# An antibody Fv against a bacterial structural protein

## The starting interface

The starting design is an antibody Fv that uses both chains to reach across helices and loops of a bacterial structural protein, possibly a single domain of it. All structures here are computed, and every gain, loss or unchanged result is an estimate rather than a measurement.

Target: MENSQFTDRSLPRGIRNNNPGNIEKTGDAWQGLASVQPDSRFFTFSDPVYGVRALAKIIRNYRDRYGINTVQGIINRWAPPIENNTGAYVQAVASAVGVGPTEPLTWDAGQLRALVSSIIHHENGQQPYSMALIDDGISRAGWA

Starting design: VH: QVQLVQSGAELKKPGSSVKVSCKASGYTETVPYLNWVKQAPGQGLEWIGRIDTLIGEAHYNQDFKDKATLTVDKSTNTAYMELSSLRSEDTAVYYCARSVRGVLVDWGQGTLVTVSS VL: DIQMTQSPSTLSASVGDRVTITCKASENIDNDLSWYQQKPGKAPKLLIYGASNLLTGVPSRFSGSGSGTDFTLTISSLQPDDFATYYCGQANYYGATFGQGTKVEVK

Co-folded model of the target and the binder:
Amino acid sequence: MENSQFTDRSLPRGIRNNNPGNIEKTGDAWQGLASVQPDSRFFTFSDPVYGVRALAKIIRNYRDRYGINTVQGIINRWAPPIENNTGAYVQAVASAVGVGPTEPLTWDAGQLRALVSSIIHHENGQQPYSMALIDDGISRAGWA
Amino acid sequence: QVQLVQSGAELKKPGSSVKVSCKASGYTETVPYLNWVKQAPGQGLEWIGRIDTLIGEAHYNQDFKDKATLTVDKSTNTAYMELSSLRSEDTAVYYCARSVRGVLVDWGQGTLVTVSS
Amino acid sequence: DIQMTQSPSTLSASVGDRVTITCKASENIDNDLSWYQQKPGKAPKLLIYGASNLLTGVPSRFSGSGSGTDFTLTISSLQPDDFATYYCGQANYYGATFGQGTKVEVK
Repeated sequence: MENSQFTDRSLPRGIRNNNPGNIEKTGDAWQGLASVQPDSRFFTFSDPVYGVRALAKIIRNYRDRYGINTVQGIINRWAPPIENNTGAYVQAVASAVGVGPTEPLTWDAGQLRALVSSIIHHENGQQPYSMALIDDGISRAGWA
Repeated sequence: QVQLVQSGAELKKPGSSVKVSCKASGYTETVPYLNWVKQAPGQGLEWIGRIDTLIGEAHYNQDFKDKATLTVDKSTNTAYMELSSLRSEDTAVYYCARSVRGVLVDWGQGTLVTVSS
Repeated sequence: DIQMTQSPSTLSASVGDRVTITCKASENIDNDLSWYQQKPGKAPKLLIYGASNLLTGVPSRFSGSGSGTDFTLTISSLQPDDFATYYCGQANYYGATFGQGTKVEVK
């Protein structure tokens, strides 16, 4: 059965695509890609847990490959502003995580959940997923 | 505000090469992508490629794959575009531009490269 | 590659006129379209992103509309500062493409 969500233009783009991080289409193969890819630019996942996994995996790569270990560093790479609004986004996520914007993250489960949830909220204007789904996606990304 | 300042105009002979610079100021550690755009005299805009300024990875328009080489020097926050084997049809203004989510937000002032014998 | 086709290529208009420029993508790009303004001897300047989002500082007489493949830039009442060339553009992971441009010139 086709998922009618993928054509529902009343949903935020990332929620519509089960890709709440708005991960751009590339030649890469991601676990859990839907068989149809209706969005012109972003991947569509068959279930939101795979979109959350992909978001969490990219954050892990930021740490492991590029040494990015602060909220400011993550947000400035993930979602640089088109206009002068970076500070508000960074502050909102930092507050949700409970750290200063340039304070090194400890990467414990609570920080990861707050970080992922806050990014989803700001990227989509809402965070519709249960914490169990968020935790499951983080675990599937190899965080522990 | 991010400001992009490009190197000055170049007059080159056919067969030579040129390296155009684009220096970013403002919050350069947060500007991951820098694009290069060609505008030949009286013509429209043609995308050459972009470079991830953190990791140095570049993506090219297929038409420029053998013409342009994009690099970045993180210590000076300066991106470079080198054009090789210059020909008269390479005469153009070349722009660098910062992109965010596929939008070219900030543009350099342009660098005129003229190729003539 | 996604081809972007603008219409018209040249448009003669007077101050106060309503100006409409269209842009057609060769395939669906959702709302991933930007409009740029370029004056002679100057770099292009972003006006509109996401098909309809007006950049802060751009006069409210500019508006954008459309989704999918068909997009429109409208200037509700042309001003002397608006005589310029306008480009639509889109970008994705594989690259960026621009329309051929629409020159808006004095009638």

H: and L: mark the binder's heavy and light chains, and unprefixed residues are the target's. Numbering is sequential along each chain.

On the light side, L:D30 and L:D32 face a basic patch of R9, R13 and R41. On the heavy side, H:D52 pairs with R77, H:L54 and H:I55 rest against Y66, and H:R101 pairs with E123. The CDR-H3 valines and L:Y49 gather around I82.

## The light-chain loops and CDR-H1

The first candidate combines H:T30→I with L:Y94→F and is predicted to strengthen binding. Isoleucine gives up threonine's contact with N76, while phenylalanine stays against T26, suggesting that this contact needs no hydroxyl. The contacts do not explain the gain. Both swaps are carried forward.

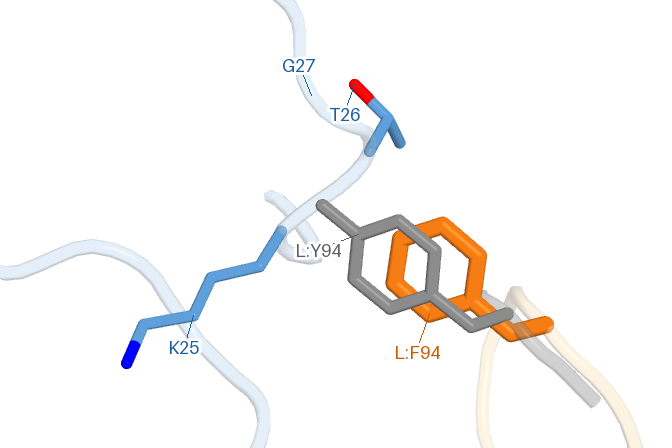
L:Y94→F beside target K25, T26 and G27, with the old side chain gray, the new one orange and target residues blue. The close-ups each come from a single predicted structure, whose polar contacts are dashed; the description keeps to bonds found in a majority of the models.

L:N92→Y leaves computed binding about level. Asparagine only grazes E24 and R41, whereas tyrosine hydrogen-bonds to R9 and R16, lies against R13 and makes backbone hydrogen bonds with R13 and R41. The pose shifts, pairing H:R50 with E24 but separating H:R101 from R41, A79 and E123. These gains and losses may cancel, and the swap is not adopted.

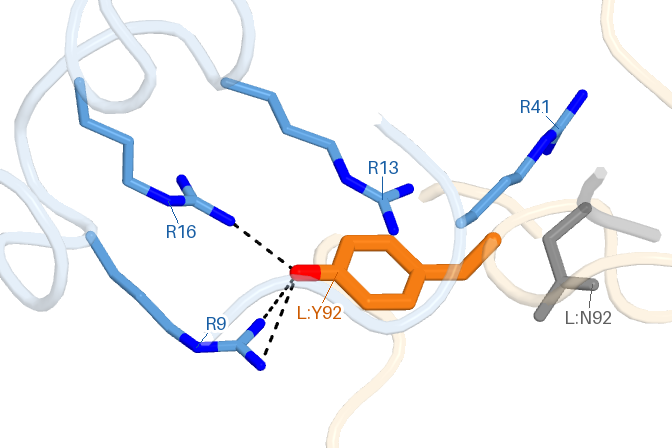
L:N92→Y among target R9, R13, R16 and R41, with the old binder overlaid on the new pose.

Together, L:N31→L, L:Y49→E and L:Y93→H are predicted to be severely damaging. Leucine loses a hydrogen bond to R13, while histidine keeps tyrosine's contacts with E24 and T26. Glutamate still touches I82, but a charge may suit that hydrophobic partner less than a ring does. No swap can be singled out, and all are dropped.

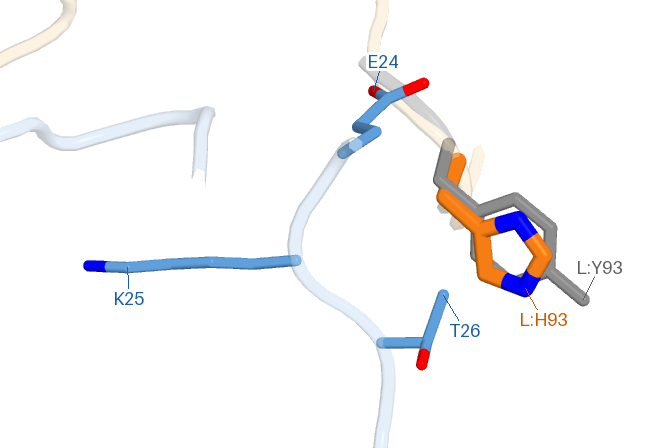
L:Y93→H beside target E24, K25 and T26.

A candidate with H:P32→N, L:D30→E and L:L33→V ranks lower and is set aside. The longer acid keeps the R9 salt bridge, trades the one with R13 for R16 and loses hydrogen bonding to S40. H:N32 is as peripheral as the proline it replaces. Neither residue at L:33 steadily touches the target, so any effect there is probably indirect.

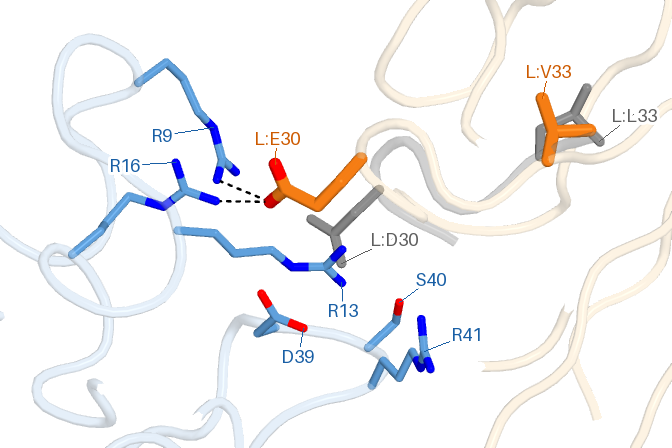
L:D30→E and L:L33→V with target R9, R13, R16, D39, S40 and R41.

With H:P32→N, L:D30→E and L:N92→Y, computed binding goes up. L:E30 bridges to R9 and R16, and L:Y92 again engages the basic patch. The pose shifts, bringing H:V31 against N76 and R77 and pairing H:R50 with E24, while H:R101 loses E123. Since tyrosine alone is neutral, the benefit seems to depend on the accompanying swaps. This becomes the best design so far.

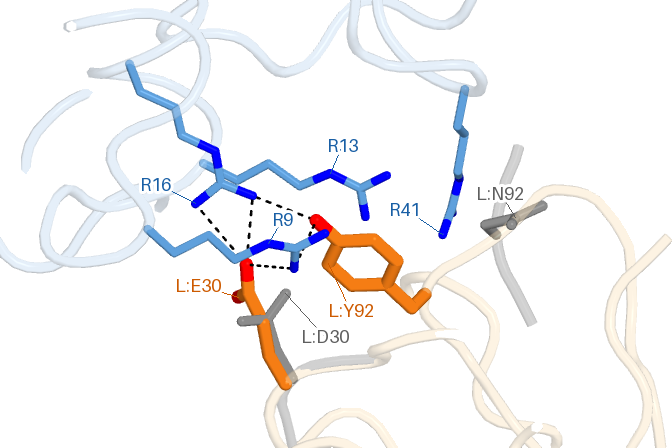
L:D30→E and L:N92→Y near target R9, R13, R16 and R41, with the old binder overlaid on the new pose.

H:V31→N is predicted to be tolerated, without a gain. Asparagine stays against R77 and exchanges contact with N76 for a backbone hydrogen bond to R77, apparently an even trade. Valine stays.

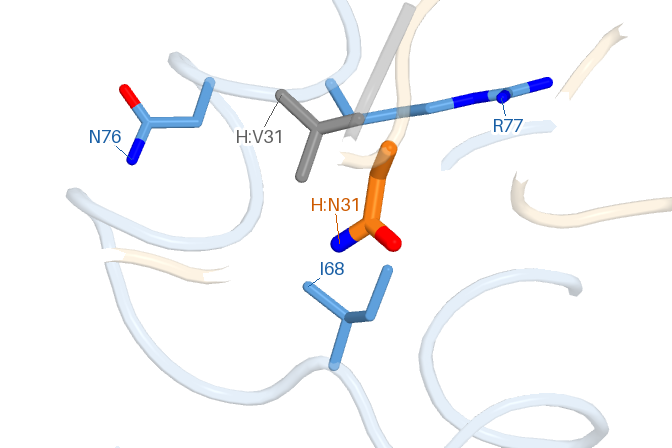
H:V31→N beside target I68, N76 and R77.

L:Y92→H is expected to hurt badly. Histidine merely brushes E24 and R41, and tyrosine's hydrogen bonds across the basic patch disappear. The smaller ring probably cannot reach R9 and R16 as the phenol does, so tyrosine is kept.

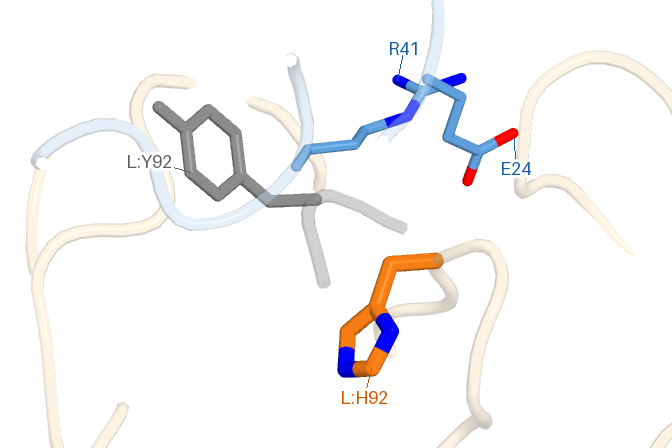
L:Y92→H near target E24 and R41, with the old binder overlaid on the new pose.

## CDR-H3 and CDR-H2

H:R101→K is predicted to be advantageous. In the shifted pose, arginine hydrogen-bonds to the P80 backbone. Lysine instead bonds to the W78 backbone and recovers both the A79 contact and the E123 salt bridge, perhaps because its compact charged tip fits this pose better. Nearby, H:I30 settles against P80 and P81 as H:V31 and H:V103 lose contacts. The swap joins the best design so far.

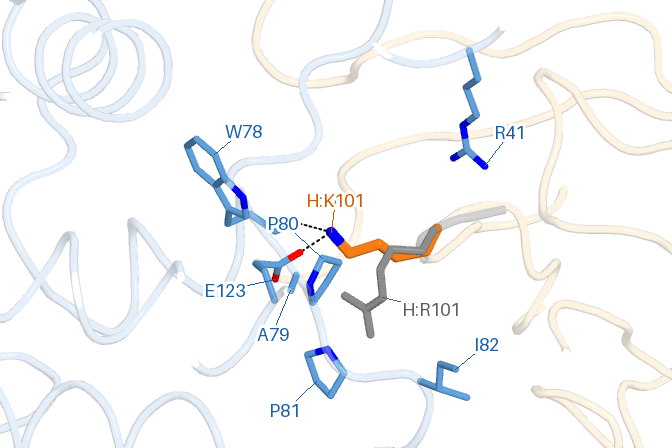
H:R101→K among target W78, A79, P80 and E123.

Computed binding falls sharply with H:R50→L, which is discarded. Arginine forms a salt bridge with E24, while leucine finds no stable partner. That bridge appears to be worth more than any relief from removing a positive charge near R41.

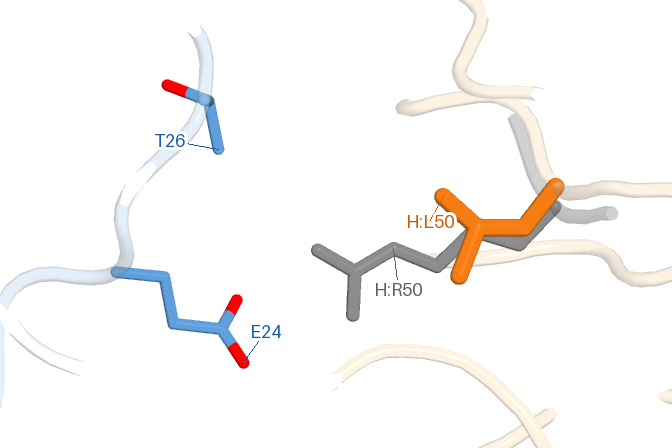
H:R50→L near target E24 and T26.

Pairing H:D52→N with H:L54→W is predicted to weaken binding. The neutral amide loses the salt bridge to R77. Tryptophan still touches R77, but both it and H:I55 are now off Y66. Lost charge, added bulk or both could be responsible, and neither swap is kept.

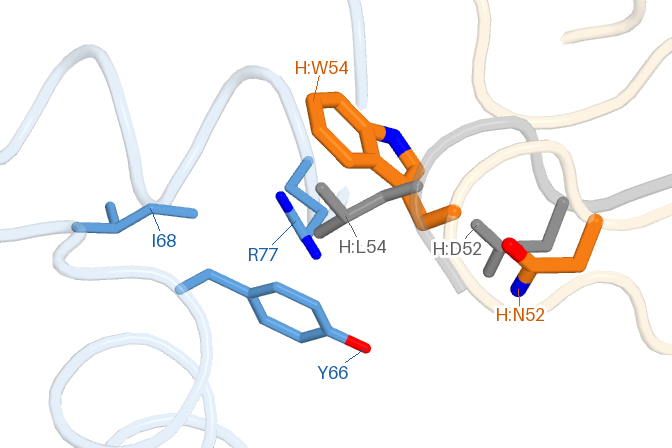
H:D52→N and H:L54→W beside target Y66, I68 and R77.

## The charged patches and the interface rim

The combination of H:R50→H, L:N28→D and L:E30→W ranks far lower and is dropped. L:D28 turns simple contact with R9 into a salt bridge, but tryptophan replaces glutamate's bridges with packing against T7, R9 and R16. Histidine loses E24. The lost charge pairs are a plausible cause, though their effects cannot be separated.

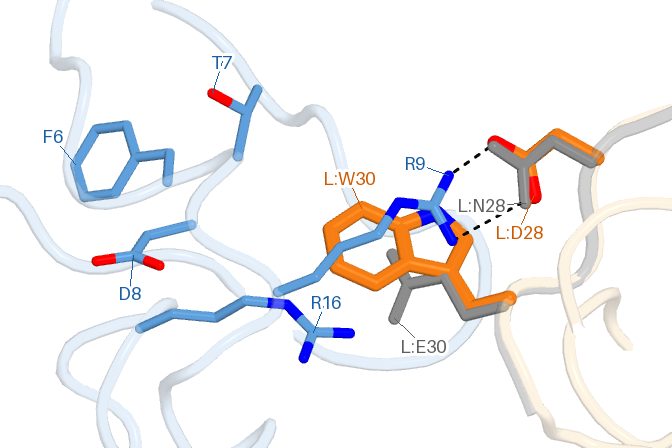
L:N28→D and L:E30→W near target T7, R9 and R16, with the old binder overlaid on the new pose.

L:T56→L makes little difference to predicted binding. The backbone hydrogen bond to E83 survives while the side-chain one goes, suggesting that the hydroxyl contributes little. Threonine remains.

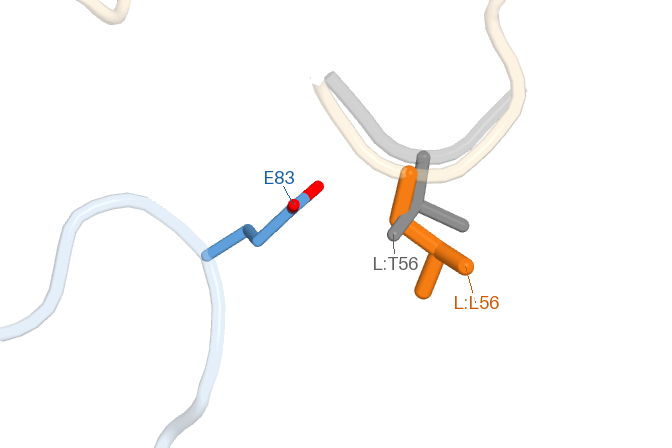
L:T56→L beside target E83.

H:I30→M, H:I55→E and L:Y92→M together are expected to hurt greatly. H:M30 adds contact with T86, and H:E55 adds a salt bridge to R65 and a hydrogen bond to Y66. However, L:M92 only rests against R41, and H:R50 parts from E24. Losing the tyrosine network probably outweighs the additions, and the candidate is set aside.

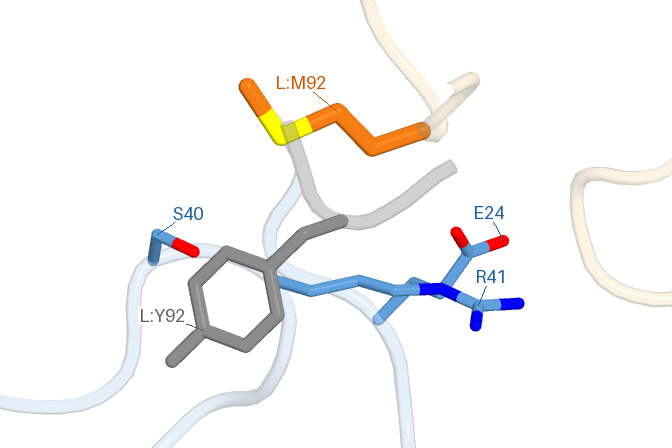
L:Y92→M near target E24, S40 and R41, with the old binder overlaid on the new pose.

With H:R50→N and H:I55→E, computed binding drops steeply. Asparagine does not hold E24, and glutamate here only skims Y66 and R77, where isoleucine sits against Y66. The result fits a need for the E24 bridge without isolating it. Neither swap is retained.

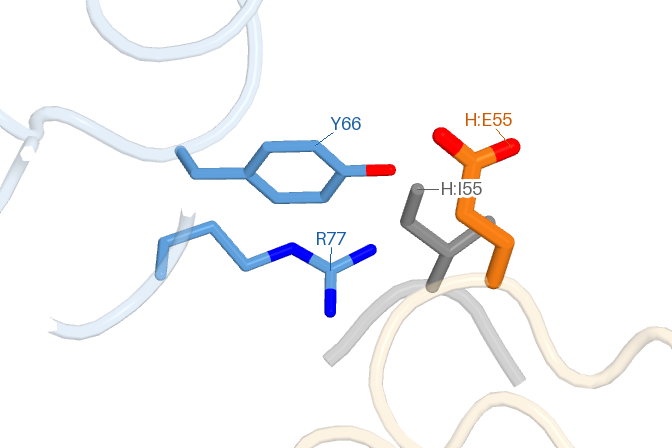
H:I55→E beside target Y66 and R77.

L:Y92→R is predicted to weaken binding greatly. Arginine hydrogen-bonds to S40 but gives up tyrosine's network and puts a positive charge beside R13. Repulsion probably compounds the lost contacts, and tyrosine stays.

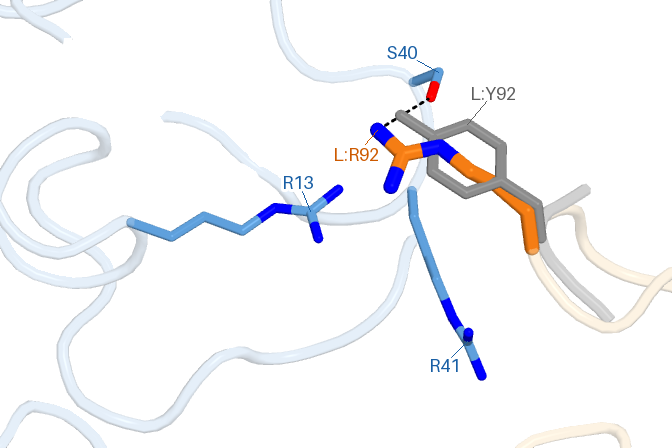
L:Y92→R near target R13, S40 and R41, with the old binder overlaid on the new pose.

A candidate carrying H:R50→G and L:F94→V ranks much lower and is not adopted. Glycine has no side chain to offer E24, and valine touches R41 instead of T26. Given the result for H:R50→L alone, the missing bridge could account for the drop, leaving valine's part uncertain.

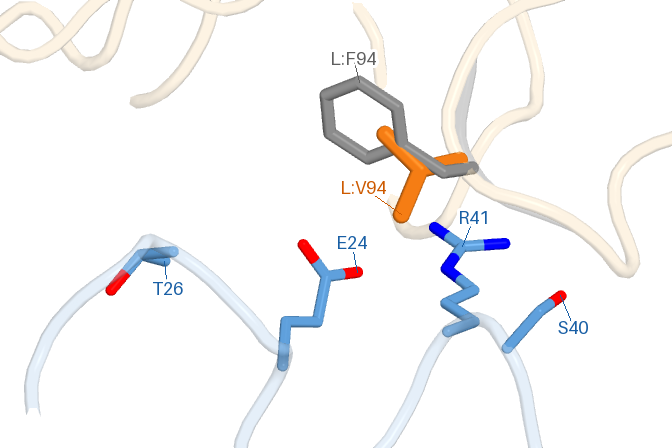
L:F94→V among target E24, T26, S40 and R41.

## The whole interface

The best design overall carries H:T30→I, H:P32→N, H:R101→K, L:D30→E, L:N92→Y and L:Y94→F. It ranks far higher than the start, and its interface is modelled with confidence.

Final design: VH: QVQLVQSGAELKKPGSSVKVSCKASGYTEIVNYLNWVKQAPGQGLEWIGRIDTLIGEAHYNQDFKDKATLTVDKSTNTAYMELSSLRSEDTAVYYCARSVKGVLVDWGQGTLVTVSS VL: DIQMTQSPSTLSASVGDRVTITCKASENIENDLSWYQQKPGKAPKLLIYGASNLLTGVPSRFSGSGSGTDFTLTISSLQPDDFATYYCGQAYYFGATFGQGTKVEVK

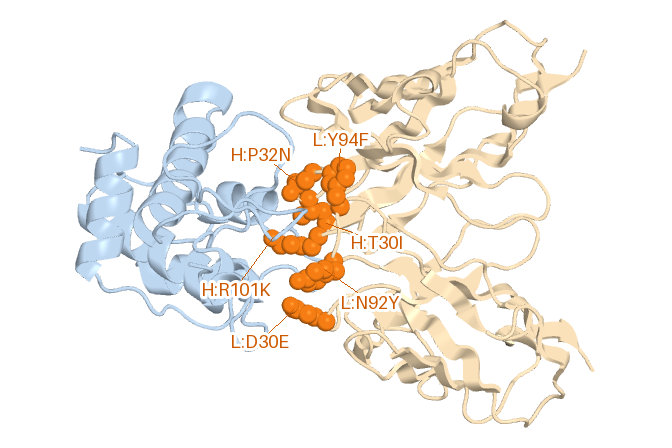
The final complex, with the target pale blue, the binder pale orange and side chains that differ from the start as orange spheres.

The predictions favor a binder that meets the target's basic patch with tyrosine at L:92 and an acid, here glutamate, at L:30. They also favor matched charges on the heavy chain: arginine at H:50 for E24, lysine at H:101 for E123 and, less certainly, aspartate at H:52 for R77. Hydrophobic side chains complete the modelled interface, with H:L54 and H:I55 on Y66, and H:I30, H:V100, H:V105 and L:Y49 along P80 to I82.

H:31 and L:56 appear to allow some variation. In this pose, the predictions argue most clearly against shorter, uncharged residues at H:50 and against giving up the phenol at L:92, whether for a smaller ring or a positive charge.